# A minibinder for a grass BTB domain protein

This site asks one small protein to satisfy two kinds of surface: an exposed strand edge surrounded by arginines and aromatic rings, and a helical patch of phenylalanine and methionine with a polar rim. The target is a BTB domain-containing protein from the PACMAD clade of grasses.

Target sequence: MSSSLACAGGGDGGGGGSASTTVTATGWHVLKVEDYSQLKGIGVARRIKSNPFIVGGRSWCVTFFPDGSSEETVDWVCIGLRLERRRRHHDDDDGIAVARAKYSFLDQVGEPVPSSTVGGTSVRVFSRPGQSWVHPEFIRREDMESSHVRDDKFCIRCDVTVIERNCCQVPATVPPSDLRRHLGDLLAAGAGADVVFEVAGETLAAHKAVLAARSPVFKAEFFGALLKENAATATHVRIHGMEPRVFRAMLHFIYTDSLPEIGPDERMAMAQHLLVAADRYDMERLKSMCEFVLCMHVSEDVAVSTLVLAEQHGCHQLKEACFKILGSSGKYKELLLGDDLEHLASSSPSLLGELCARLGLDEL

Starting binder, 79 residues: SDARYVSDGDIELEIIPLSPDELDPDDLDYMGDDNPDGQLYRVHILRKNDDGEFVREPEPVNNATMNETFDLFQSLLAQ

All structures and outcomes here are computed predictions for the interface, not measurements. Each mutant is compared with the template, the best design up to that point. Changes are always in the binder, and the contact partners named for them belong to the target.

## The first strand and the arginine-rich face

With V6T and E68A, predicted affinity falls. In the template, strand residue V6 rests against the target's F292 and Q317, while helix residue E68 forms a salt bridge with R128 and a hydrogen bond with Q131. The mutant cannot be placed reliably. Either a hydroxyl beside the aromatic ring or the loss of the acid could be responsible.

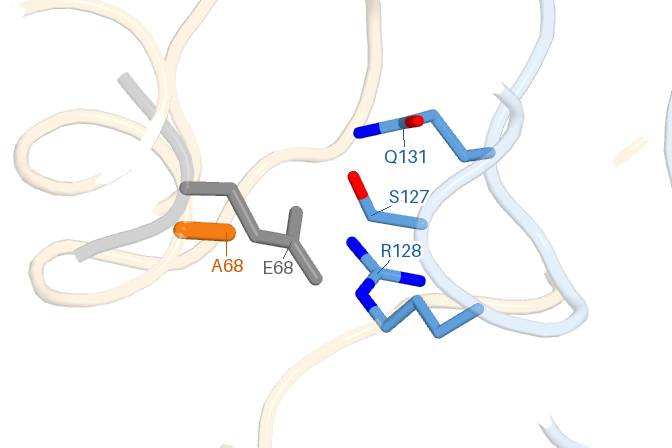
E68A laid onto the template's pose near target S127, R128 and Q131, with the old side chain gray, the new one orange and target residues blue. These views use one predicted model apiece and draw its polar contacts as dashes; some don't hold up in repeat predictions, and the text doesn't count them.

The pair V6S and A64Q is inferior by the score, and its binding mode is uncertain. Serine offers F292 less nonpolar surface than valine does. Glutamine adds bulk on strand 5, where the binder's A64 only grazes R128 and Q131.

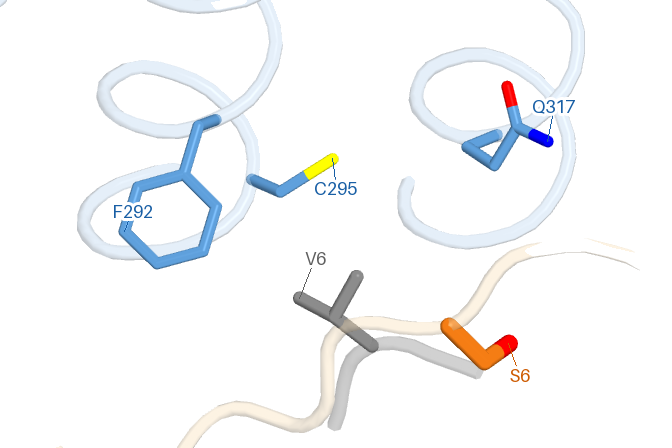
V6S with target F292, C295 and Q317.

N63E with M66E is predicted to stabilize the complex. On strand 5, E63 keeps the backbone hydrogen bond to R128 and adds a salt bridge with R47 and hydrogen bonds to S132. On helix 2, M66 lies against V293 and M296; E66 keeps the M296 contact and reaches R267 and H297, which the binder's D37 gives up. Pairing acids with arginines probably helps, though the two contributions cannot be separated. Both changes enter the template.

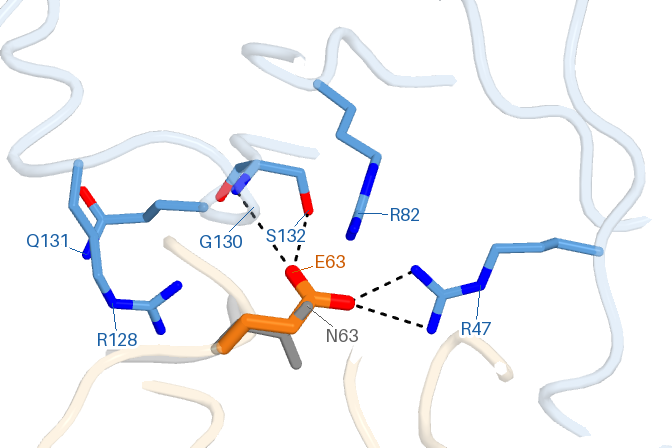
N63E among target R47, R82, R128 and S132.

## The sheet and the M296 patch

Combining I15L, Y41H, R42M and V61A makes predicted binding much weaker, with no dependable model of the complex. In the template, the binder's I15 and Y41 both cover M296, V61 lies against Q131 and W133, and R42 skims S69 and S70. Disturbing packing on both target surfaces at once may be too much.

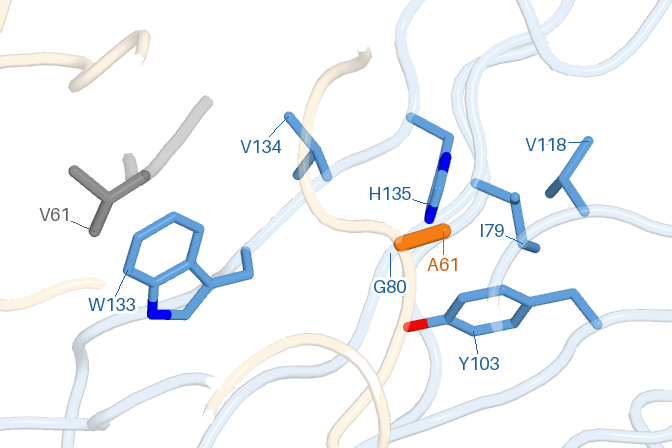
V61A laid onto the template's pose, with target W133, V134 and H135.

A64S alone is far inferior by the score and leaves the pose unresolved. The alanine hardly meets R128 and Q131, so its contacts do not explain such a large effect.

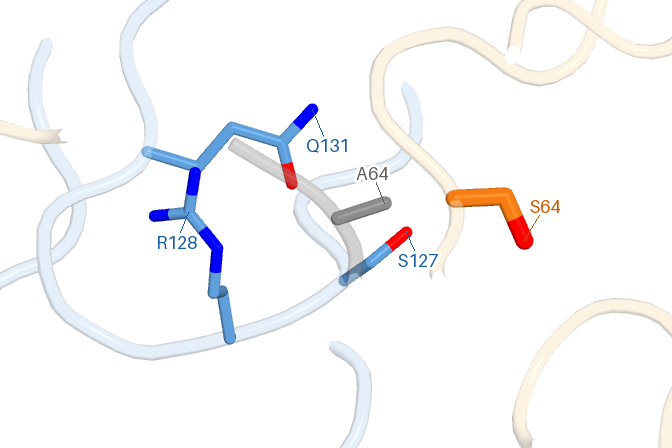
A64S beside target S127, R128 and Q131.

For Y5N with I15Y, predicted affinity falls sharply. No trustworthy pose emerges, but asparagine removes the ring that leans on K324, and tyrosine may fit poorly where the binder's I15 meets M296.

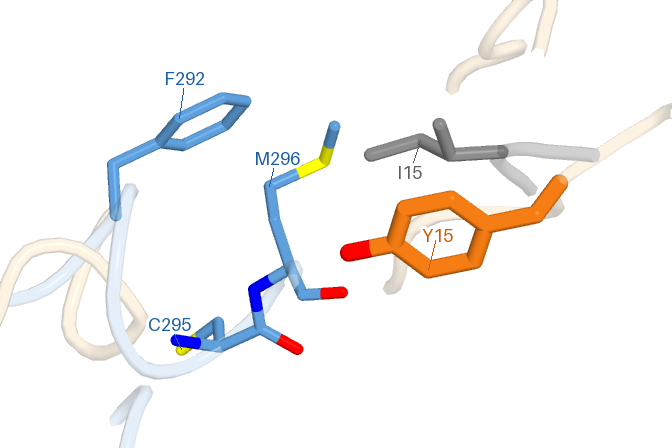
I15Y laid onto the template's pose, with target F292, C295 and M296.

## The charged rim

D26T, I45T, R56K and E66Y together are predicted to destabilize the complex greatly. The template has salt bridges from D26 to the target's K49, R56 to E72 and E66 to R267, and its I45 sits against W133. The mutant has no credible placement. Removing two paired acids while making a packing residue more polar is a plausible cause.

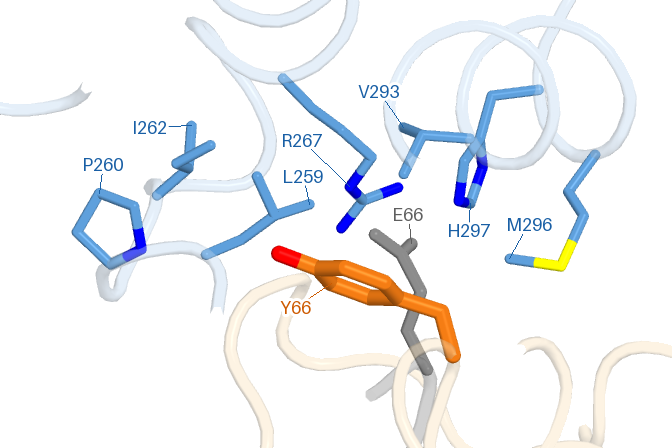
E66Y near target R267, V293, M296 and H297.

Predicted binding is weaker with R4K, D37T, E68S and F70M. K4 still touches M296 but lacks the arginine's hydrogen bond to the V298 backbone. S68 gives up the R128 salt bridge and the Q131 hydrogen bond, and T37 largely withdraws from P264. M70 keeps the phenylalanine's partners, M289 and F292, so lost polar contacts seem the likelier explanation.

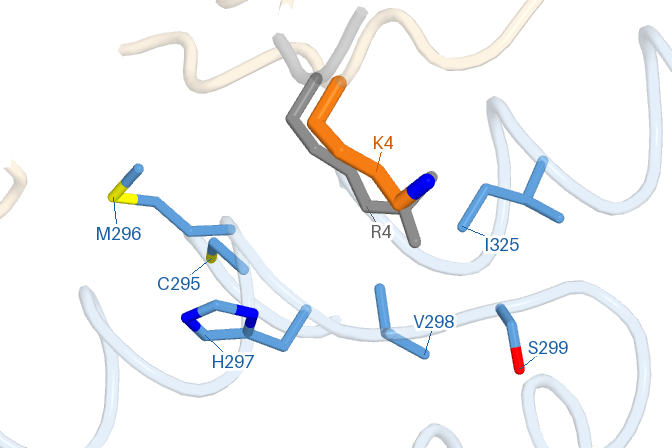
R4K with target C295, M296, H297 and V298.

## The first strand and the W133 edge

With D8K alone, predicted affinity rises, and the change joins the template. The aspartate hydrogen-bonds to Q317, whereas the longer lysine lies against it. Elsewhere, the binder's D37 gains a salt bridge with R267 and its L72 meets W133, so the benefit may come partly from a small shift of the whole binder.

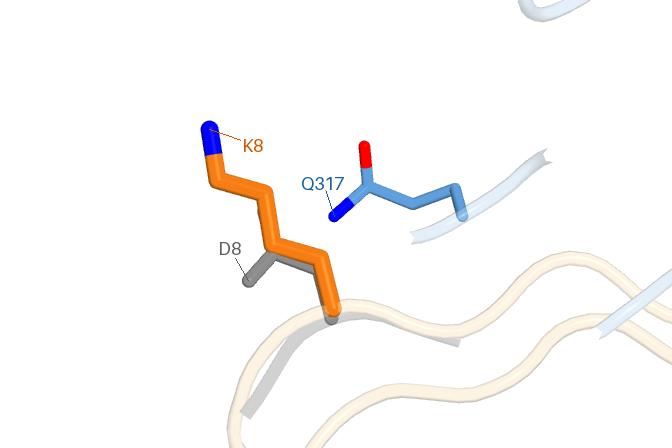
D8K beside target Q317.

The mutant with V6I, D26F, P60A and A64S is superior by the score, and all four changes carry forward. I6 keeps F292 and C295 and trades Q317 for M296, while the binder's nearby R4 gains hydrogen bonds to the target backbone. This may outweigh the losses: F26 drops the K49 salt bridge, though it also removes a charge near the acidic E84, and A60 keeps only its backbone bond to V134. S64 remains marginal at the interface. Given its poor showing alone, its effect appears to depend on context.

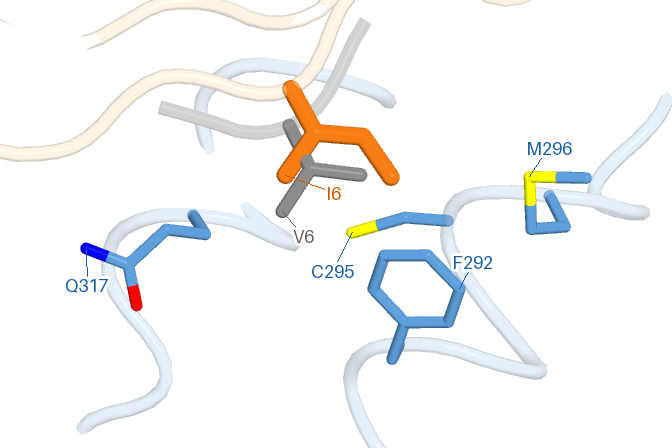
V6I with target F292, C295, M296 and Q317.

Y30K with V61A leaves predicted affinity about level, and the template stays. K30 abandons the tyrosine's loop contact with R85, and A61 holds W133 but lets go of Q131. New contacts from the binder's S64 to Q131 and L72 to W133 may compensate. V61A is therefore tolerable here, and may not be what sinks the earlier mutant containing it.

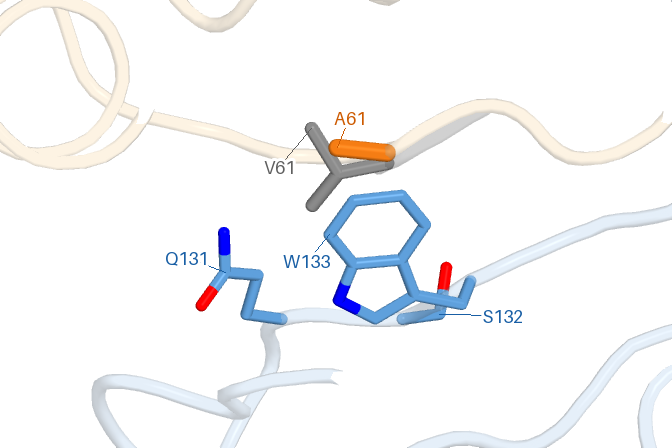
V61A next to target Q131, S132 and W133.

K8S, I45Y, P58Y and S64H make predicted binding far weaker. Y45 still meets W133, Y58 gains H135 and H64 hydrogen-bonds to Q131, but S8 leaves Q317 and the binder's E57 loses its salt bridge with R124. The contacts explain little of so large a drop; three added rings may crowd the strand edge.

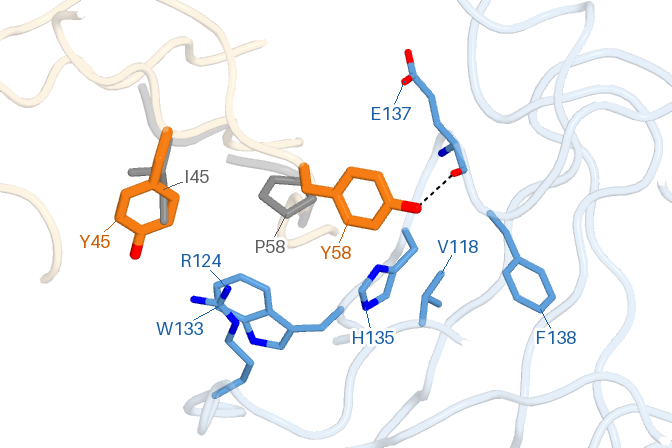
P58Y and I45Y near target R124, W133 and H135.

## The basic cluster and the strand edge

E12Y with D27E scores about the same as the template and is not kept. Y12 replaces a salt bridge to K324 with a glancing contact. On helix 1, E27 preserves the bridge to R82 and also touches G130, which suggests that either acid can serve there.

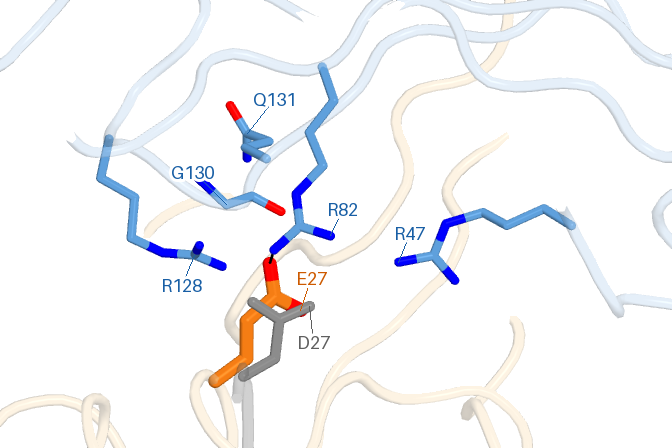
D27E with target R47, R82 and G130.

R42Q with I45D is predicted to destabilize the complex. Both are on strand 3. Q42, like the arginine, only brushes S69 and S70, whereas D45 loses contact with W133. Replacing a hydrocarbon with a carboxylate beside that ring is the likelier cause, though the binder's E57 also loses R124.

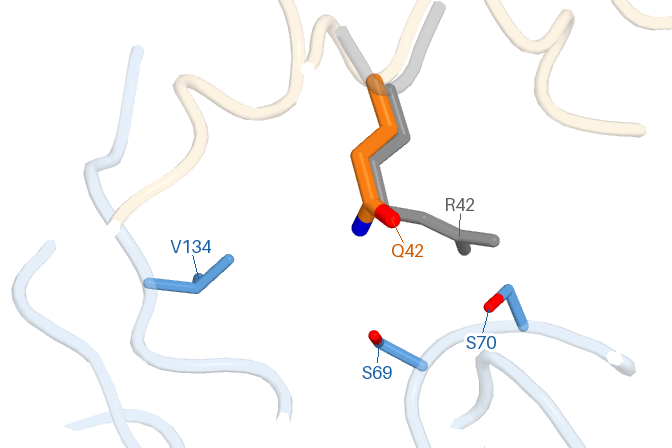
R42Q near target S69, S70 and V134.

With F26E and A60F, predicted binding is stronger, and both changes are kept. F26 has no lasting partner, but E26 bridges to K49 and R82, at the price of lying near the acidic E84. F60 retains the backbone bond to V134 and spreads its ring over S69, V134 and P136. Either or both may supply the gain.

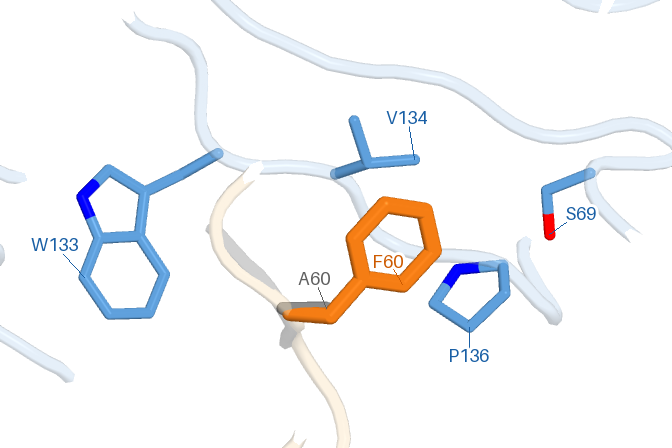
A60F with target S69, W133, V134 and P136.

## The resulting design

This last template is the best overall. It carries V6I, D8K, D26E, P60F, N63E, A64S and M66E, is far superior to the start by the score, and has a confidently modelled interface.

Final binder: SDARYISKGDIELEIIPLSPDELDPEDLDYMGDDNPDGQLYRVHILRKNDDGEFVREPEFVNESTENETFDLFQSLLAQ

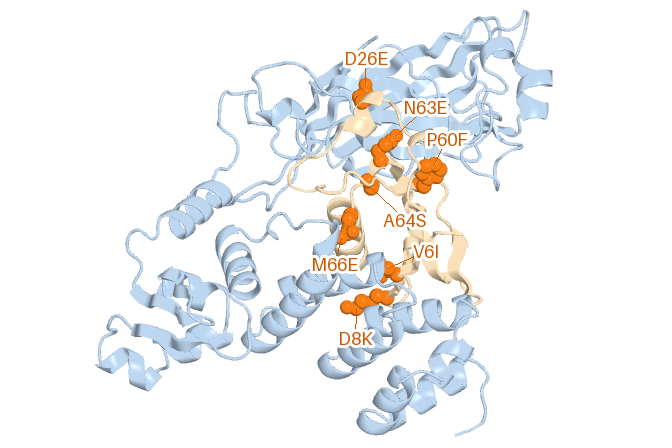
The final complex, with the target pale blue, the binder pale orange and side chains that differ from the start as orange spheres.

## What the target wants

On the helical patch, the predictions favor nonpolar cover for the target's F292 and M296, supplied by the binder's I6, I15, Y41, F70 and F73. At its rim they favor arginine at binder position 4 for backbone hydrogen bonds, lysine at 8 against Q317, and glutamate at 66 for R267 and H297.

Along the strand edge, they favor backbone pairing from binder positions 60 and 62 to the target's V134 and S132, a phenylalanine at 60, and isoleucine at 45 against W133. Acids at binder positions 26, 27, 63 and 68 suit the target's R47, K49, R82 and R128, and those at 57 and 59 suit R124.

The predictions discourage small polar residues at binder position 6, replacing I15 or I45, removing the acids at 66 and 68, and adding several rings at once along the strand edge. Position 64 is sensitive in ways its contacts do not explain. Most of these preferences come from combined changes, so they are firmer as a pattern than for any single position.